# Nanobody mutations at the surface of a jacalin-type lectin domain

The target is a jacalin-type lectin domain-containing protein from Sistotremastrum.

Target sequence: MSELSGIFEYQPLPPNHSIYARFNIGSLSFEYTGSISSHSGNNIPLSSQYATVYFNNFGELIGQSTFQGTIGTIDRLTVEIKLSSGVLIRALLSSTYFPAAEIGGVGSWRLIQSSGTSIHSQAPED

Starting nanobody, numbered sequentially along the chain: QVQLVESGGGLVQVGGSLRLSCVVSGSISGAGVMGWYRQAPGKRREMVADITYDGITLYAGSVKGRFTISRDNAKKTSYLQMNNVKPEDTGVYYCRLLTTGSYWGQGTQVTVSS

In silico complex, binder last:
């Protein structure tokens, strides 16, 4: 089990209806953007500078996956997002978040190289 | 056309050493994560090692301290130095380039004999 540190954002209101996370290692960034299709509870947007992704190999941080998660779990101070791949995103909140939000949807990873070469721009899109 | 070509596989005695190479060719920069995976008969393909473009490495626990992954970005090549090999290291070793998706080599056989 490996970990990367990063950020998490929850934007449940129009037009976004999304979650976003970004994790960095050296000059690489792994970004997850998820569209919320299932939602109950709190719809106040938030961000965290203290997110962690848990994974077994970098191949789990590419492509599409569904997500399910809770915003405001564990003493109202934690975000937990589970991806269908088995990847876990957890974020710490700076203040309590109540009532909790339960969310689900579909998202995808993007791999970005910050050294002036974009991996996204070098592969044909489908 | 992107191709990944492994070389360096073969027969090696227990406790011995072997070095695998993987060259990326075609109209792709080779930027991204390069890696080595292996598959023994009847088992699932497992990660052995990954290396980022900057040279940051991850290893499976079973090979940490014995195997070393490295890369030469100018040559679009990754290397797996296998030291102190054990019978459980026997399998087909696959090179991977991870970008917006995965590109795989065809694999090279490593057989550890007692």
């Amino acid at each position: 089990m490996s970990e990367l540190s990063g950020i998490f954002e929850y934007q449940p209101l129009p037009p976004n209806h999304s979650i976003y996370a970004r994790f960095n290692i050296g000059s690489l960034s792994f970004e997850y953007t998820g569209s919320i299709s299932s939602h109950s509870g709190n719809n106040i947007p938030l961000s965290s500078q203290y997110a962690t992704v848990y994974f077994n190999n970098f191949g789990e941080l590419i492509g599409q996956s569904t997500f399910q998660g809770t915003i405001g779990t564990i003493d109202r101070l934690t975000v937990e997002i589970k991806l269908s791949s088995g990847v876990l995103i957890r974020a710490l909140l700076s203040s309590t978040y109540f009532p909790a939000a339960e969310i689900g949807g579909v998202g995808s990873w993007r791999l970005i190289q910050s050294s002036g070469t974009s991996i996204h721009s070098q592969a044909p899109e489908d | 056309q992107v191709q990944l070509v492994e070389s360096g596989g073969g027969l090696v005695q227990v406790g011995g050493s072997l070095r695998l190479s993987c060259v990326v060719s075609g109209s792709i920069s080779g930027a991204g994560v390069m890696g080595w995976y292996r598959q023994a008969p009847g088992k699932r393909r497992e990660m052995v090692a990954d290396i980022t473009y900057d040279g940051i490495t991850l290893y499976a626990g079973s090979v940490k301290g014995r195997f070393t992954i490295s890369r030469d970005n100018a040559k679009k090549t990754s290397y797996l130095q296998m030291n102190n090999v054990k019978p459980e290291d026997t399998g087909v070793y696959y090179c991977r380039l991870l970008t917006t998706g995965s590109y795989w080599g065809q694999g090279t056989q490593v057989t550890v004999s007692s």

Every structure and outcome here is a computational prediction, and none comes from an experiment.

1. The first variant puts leucine in place of Tyr103, a residue of the nanobody's CDR3 that makes no lasting contact with the target. Predicted affinity is essentially unchanged, and the starting design remains the current lead. Leucine also fails to engage the target, so exchanging an aromatic ring for an aliphatic branch probably leaves the interface with little to gain or lose.

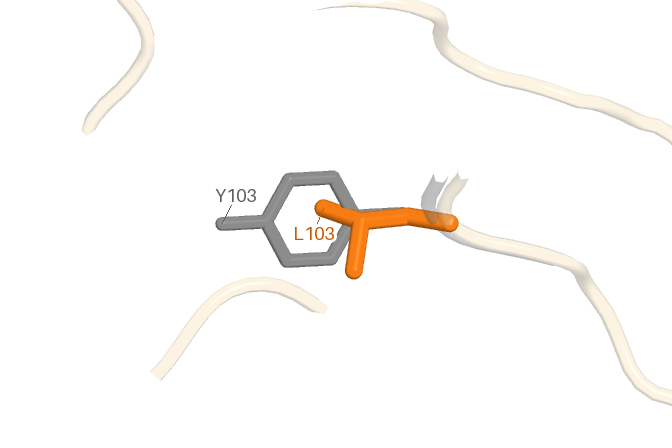
Leucine in place of Tyr103, with no target residue near enough to draw; close-ups show the old side chain in gray, the new one in orange and target residues in blue. Dashes in these pictures mark polar contacts in a single prediction; the discussion ignores those that don't recur across predictions.

2. Three mutations are made in CDR2: alanine in place of Thr52, leucine in place of Tyr53 and lysine in place of Leu58. Thr52 rests against the target's Leu28 and Phe58, Tyr53 grazes its Gln113, and the nanobody's Leu58 lies on the target's Ser2, Phe55 and Phe58. Computed binding goes down sharply, and the variant is dropped. No reliable binding geometry emerges. Alanine offers less packing surface and lysine brings a charge to an aromatic patch, so either could be responsible, but the mutations cannot be judged separately.

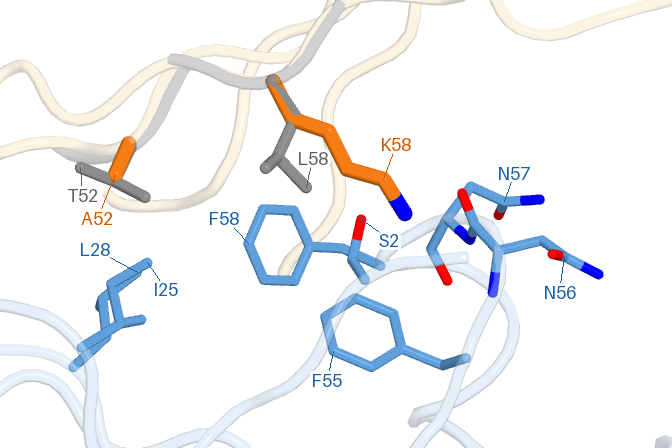
Lysine in place of Leu58 and alanine in place of Thr52, overlaid on the earlier pose near the target's Leu28, Phe55 and Phe58.

3. This variant has isoleucine in place of Val33, a CDR1 residue that sits against the target's Phe58. It is predicted to bind about as tightly as the current lead and is not kept. Longer by one carbon, isoleucine reaches the target's Leu28 and Phe30 as well as Phe58. The hydrophobic cluster evidently has room for it, although the extra contact brings no clear benefit here.

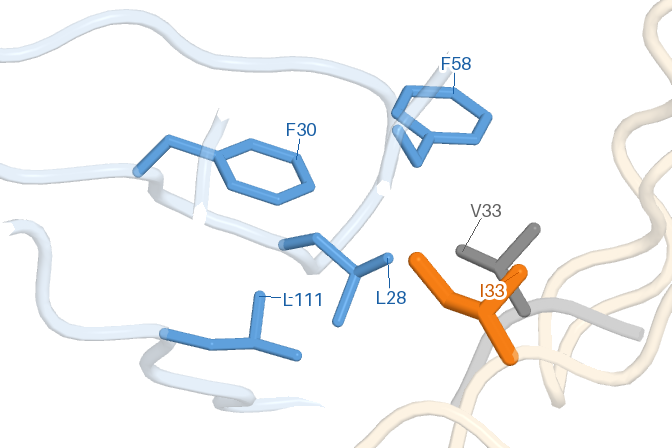
Isoleucine in place of Val33, with the target's Leu28, Phe30, Phe58 and Leu111.

4. CDR2 receives methionine in place of Asp50, serine in place of Thr52 and glycine in place of Leu58. All three original residues lie against the target's Phe58, while Thr52 also meets its Leu28, and Leu58 its Ser2 and Phe55. The predicted effect is strongly negative, so the current lead stands. The complex cannot be modelled with confidence. Serine lacks threonine's methyl group and glycine has no side chain, which suggests that the cover over the target's aromatic rings is stripped away. The part played by methionine is unknown.

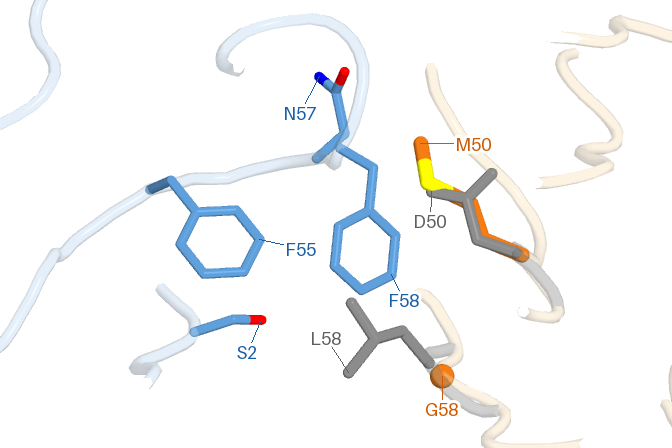
Methionine in place of Asp50 and glycine in place of Leu58, overlaid on the earlier pose near the target's Ser2, Phe55, Asn57 and Phe58.

5. In CDR3, the variant carries asparagine in place of both Thr100 and Gly101, and leucine in place of Tyr103. Thr100 leans on the target's Ile119, Gly101 brushes its Ile62, and Tyr103 has no steady partner. The variant is predicted to bind more tightly and becomes the current lead, with all three mutations retained. Asn100 lies against the target's Leu111 and forms a hydrogen bond with its backbone, while Asn101 and Leu103 remain peripheral. The nanobody's Thr52 also trades contact with the target's Phe58 for Ile25. The new hydrogen bond is a plausible source of the gain, especially as Leu103 alone was neutral, but this variant does not isolate it.

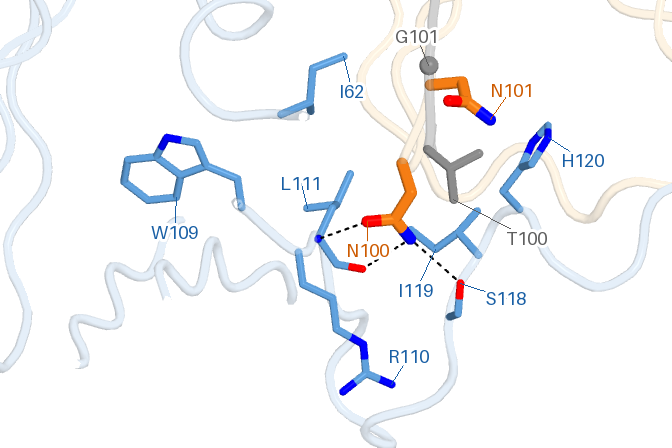
Asparagine in place of Thr100 and Gly101, with target residues including Ile62, Arg110, Leu111 and Ile119.

6. Next comes valine in place of Asn100, the CDR3 residue that touches the target's Leu111 and bonds to its backbone. Predicted affinity decreases, and asparagine stays. Valine makes only glancing contact with the target's Ile62, and the nanobody settles in a shifted position. A hydrocarbon side chain cannot form hydrogen bonds, so the result supports the idea that the amide of Asn100 helps anchor the loop.

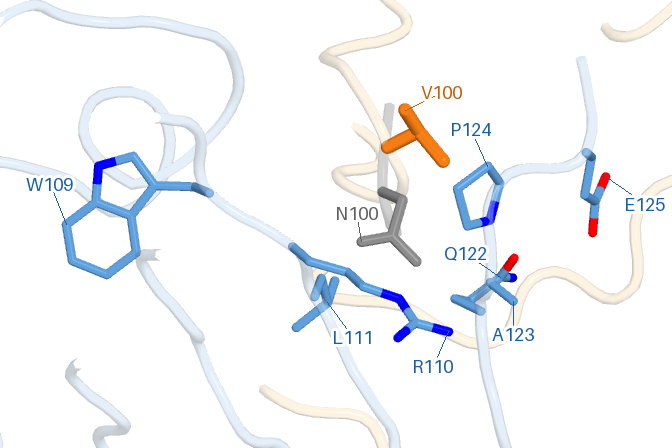
Valine in place of Asn100, with target residues including Trp109, Arg110, Leu111 and Pro124.

7. This variant combines glutamate in place of Ala31 in CDR1, phenylalanine in place of Asp54 in CDR2 and aspartate in place of Arg96 in CDR3. Ala31 lightly touches the target's Leu28 and Gln113, and Arg96 skirts its Asn57, Phe58 and Gly59. Asp54 forms hydrogen bonds with the backbone and side chain of the target's Ser27. The variant is predicted to bind far more weakly and is discarded. It yields no dependable structure of the complex. Phenylalanine cannot reproduce the bonds to Ser27, though the added charge at position 31 and the reversed charge at 96 may also matter.

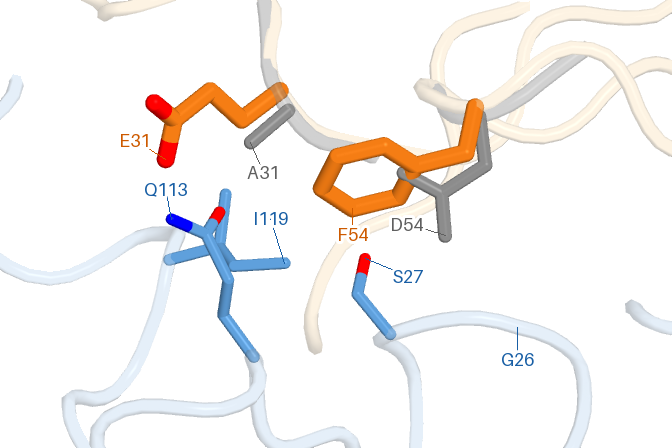
Phenylalanine in place of Asp54 and glutamate in place of Ala31, overlaid on the earlier pose near the target's Gly26, Ser27, Gln113 and Ile119.

8. A single mutation puts serine in place of Asp54, the CDR2 hydrogen-bonding partner of the target's Ser27. Computed binding goes down steeply, and aspartate is retained. The new serine only just reaches the target's Ser27, and the hydrogen bonds are gone. Polarity alone therefore seems insufficient: the site probably needs the reach and paired acceptor oxygens of a carboxylate. This loss could also account for much of the previous result.

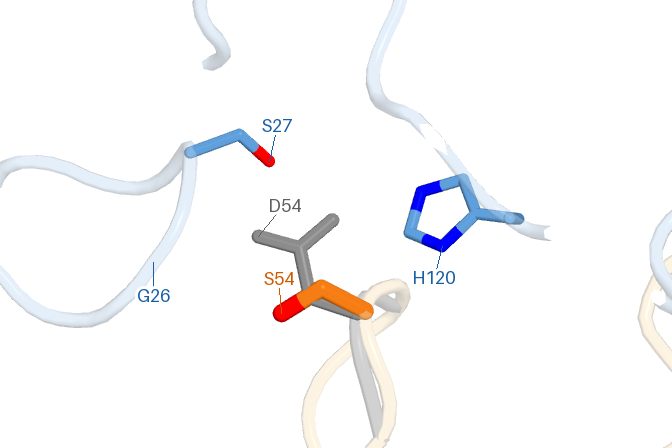
Serine in place of Asp54, with the old binder overlaid on the new pose, near the target's Gly26, Ser27 and His120.

9. The mutations here are valine in place of Ile28 in CDR1, aspartate in place of Thr52 in CDR2 and threonine in place of Ser102 in CDR3. The nanobody's Ile28 has no regular contact, Thr52 nestles against the target's Ile25 and Leu28, and Ser102 grazes its Ile62. The predicted effect is negative and large, and none of the three is adopted. The binding geometry becomes uncertain. Aspartate is the likeliest cause, since a charge is costly to bury among aliphatic side chains and the other mutations are conservative, but it is not tested alone.

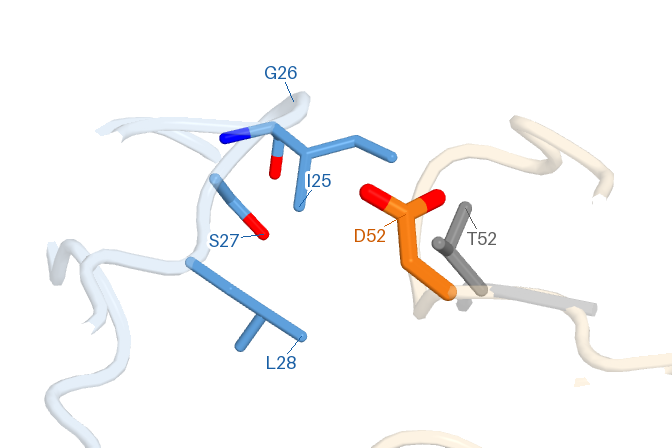
Aspartate in place of Thr52, with the target's Ile25, Gly26, Ser27 and Leu28.

10. Isoleucine in place of Val33 is now tried in the lead with the altered CDR3, where valine still rests on the target's Phe58. Predicted affinity holds level, and the mutation is left out. Isoleucine again extends to the target's Leu28 and Phe30, and the nanobody's Asn100 gains a hydrogen bond to the backbone of the target's Ile119. These added contacts do not explain the flat result.

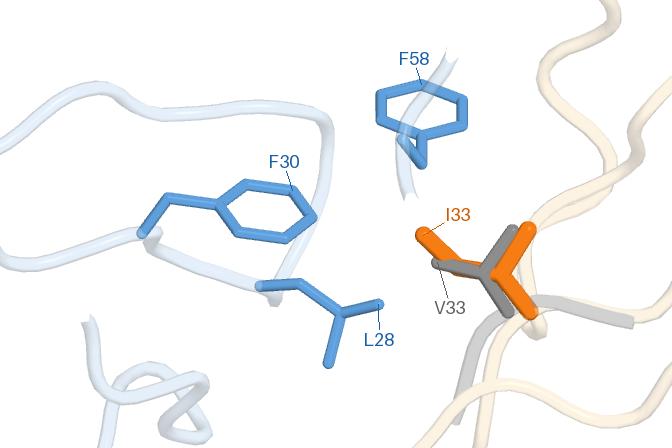
Isoleucine in place of Val33, with the target's Leu28, Phe30 and Phe58.

11. The next variant has leucine in place of Thr99, a CDR3 residue in slight contact with the target's Ile62 and Leu111. Computed binding hardly moves, so threonine stays. Leucine skims the same residues without packing firmly. Added hydrophobic bulk presumably helps little unless it fits against a complementary surface.

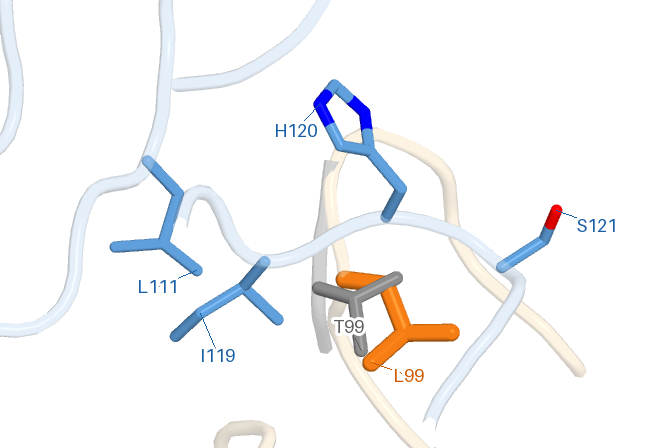
Leucine in place of Thr99, with the target's Leu111, Ile119, His120 and Ser121.

12. In CDR1, aspartate is put in place of the nanobody's own Ser27, which brushes the target's Gln122. The predicted effect is neutral, and the current lead is unchanged. Aspartate finds no steady partner, and the nanobody shifts somewhat on the target. The charge is probably tolerated because it can remain in water at the edge of the interface.

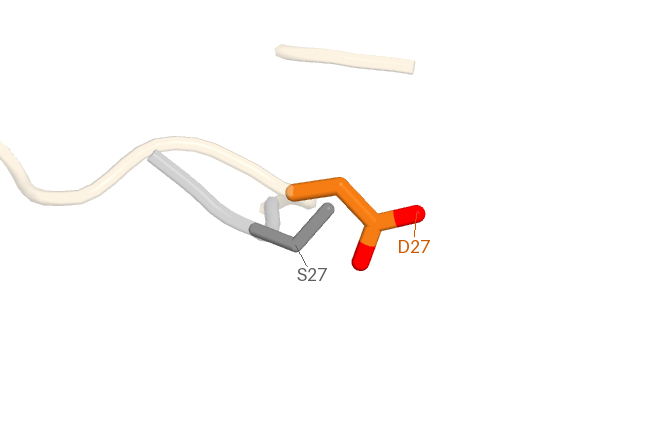
Aspartate in place of the nanobody's Ser27, with the old binder overlaid on the new pose and no target residue close enough to show.

13. This variant places isoleucine in place of Leu58, a CDR2 residue that lies against the target's Phe58. It is predicted to bind neither more tightly nor more weakly, and leucine is kept. Isoleucine maintains the contact with the ring despite a shift in the pose. Set beside the variants containing lysine or glycine here, this suggests that hydrophobic bulk matters more than the exact branching.

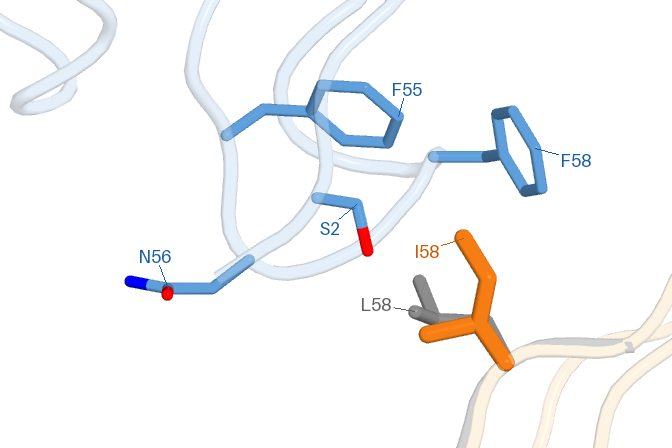
Isoleucine in place of Leu58, with the old binder overlaid on the new pose, near the target's Ser2, Phe55, Asn56 and Phe58.

14. The same exchange is made in CDR3, with isoleucine in place of Leu98, which sits against the target's Phe58 and Ile62. Predicted affinity increases, and this variant becomes the current lead. Ile98 keeps both partners and adds Gly59, on the short target helix that also holds Phe58. Elsewhere, the nanobody's Asp50 gains a hydrogen bond to the backbone of the target's Phe58, Thr52 returns from the target's Ile25 to that ring, and Asn100 meets the target's His120. Framework Tyr37 loses its packing against the target's Asn57. Branching closer to the backbone may seat the loop better against the helix, spreading the benefit over several residues.

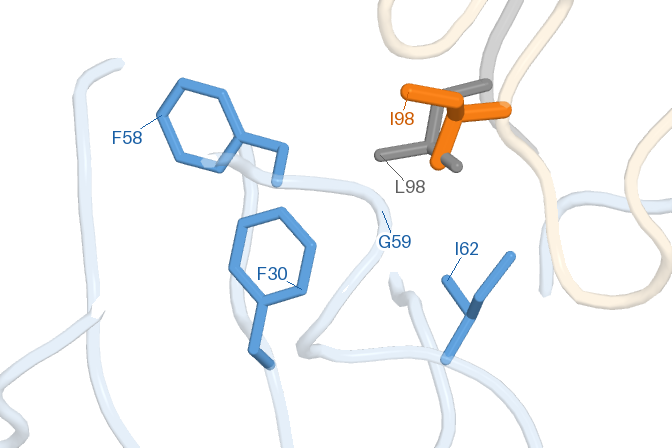
Isoleucine in place of Leu98, with the target's Phe30, Phe58, Gly59 and Ile62.

15. CDR1 receives serine in place of Gly32, which lies at the fringe of the target's Leu28, Leu111 and Ile119. Computed binding stays about the same, and the mutation is not carried forward. Serine grazes only Leu28. The nanobody's Ala31 gains contact with the target's Leu111, while its Thr99 and Asn100 lose their packing on the target's Ile119 and His120, respectively. The gain and losses may roughly cancel.

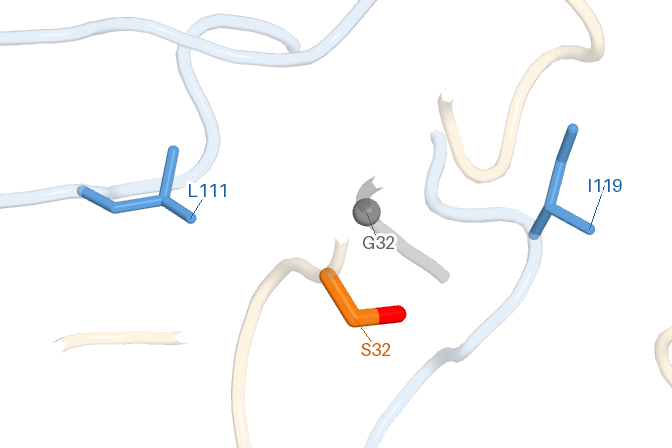
Serine in place of Gly32, with the target's Leu111 and Ile119.

16. Isoleucine in place of Val33 is tested in the lead containing Ile98, with valine once more resting on the target's Phe58. The predicted effect is positive, and the mutation is kept. Ile33 spans the target's Leu28, Phe30 and Phe58, while the nanobody's Ile98 gives up contact with that Phe58 and its Leu58 leaves the target's Ser2. Isoleucine had the same partners in both neutral variants, so its own contacts do not explain the difference. Ile33 and Ile98 may share the hydrophobic surface better than the earlier pairings did.

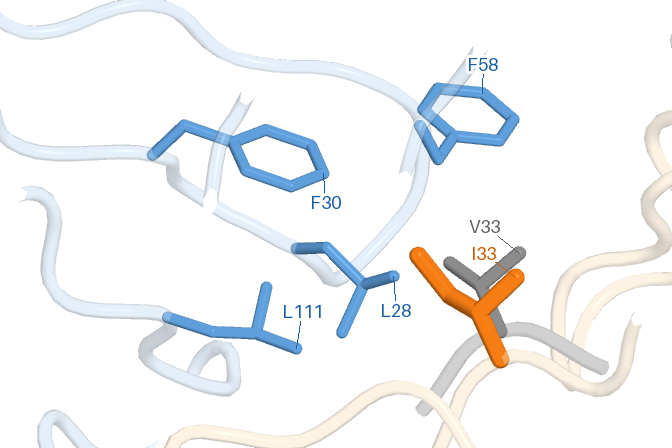
Isoleucine in place of Val33, with the target's Leu28, Phe30, Phe58 and Leu111.

This last lead is the best design overall. It carries Ile33, Ile98, Asn100, Asn101 and Leu103, has a confidently modelled interface, and is predicted to bind much more tightly than the starting nanobody.

Final sequence: QVQLVESGGGLVQVGGSLRLSCVVSGSISGAGIMGWYRQAPGKRREMVADITYDGITLYAGSVKGRFTISRDNAKKTSYLQMNNVKPEDTGVYYCRLITNNSLWGQGTQVTVSS

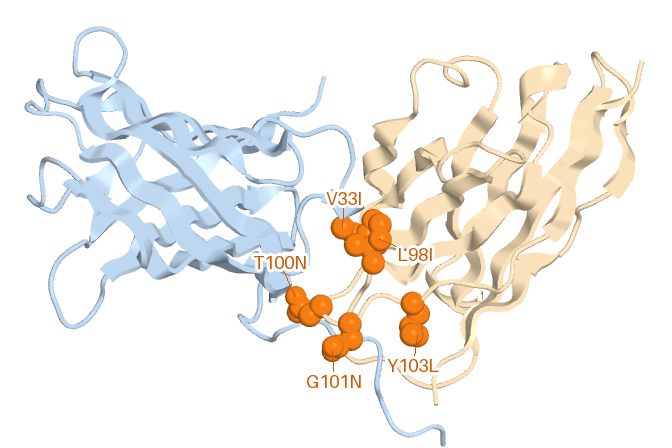
The whole final complex, with the target in pale blue, the nanobody in pale orange and the side chains that differ from the start as orange spheres.

For this target, the predictions favor a close, mostly nonpolar fit around its Phe58 and the neighboring Ile25, Leu28, Phe30, Phe55 and Ile62. The nanobody supplies this through isoleucines at 33 and 98, threonine at 52, isoleucine at 56 and leucine or isoleucine at 58. Shape and context both count, since Ile33 improves computed binding only once Ile98 is present.

Around this core, the predictions favor precisely placed polar groups. The clearest cases are Asp54, which bonds to the target's Ser27, and Asn100, which bonds to the backbone of its Leu111 and Ile119. In the final model, the nanobody's Asp50 also bonds to the backbone of the target's Phe58, and its Tyr37, Thr99 and Ala31 backbone bond to the target's Asn57, Ser121 and Gln113, respectively, although the worth of these bonds is not established individually.

The predictions argue against serine at nanobody position 54 and valine at 100. Shrinking or charging the side chains at 52 and 58 is also best avoided, though that evidence comes only from combined mutations. The single substitutions tried at positions 27, 32, 99 and 103 make little difference to predicted affinity.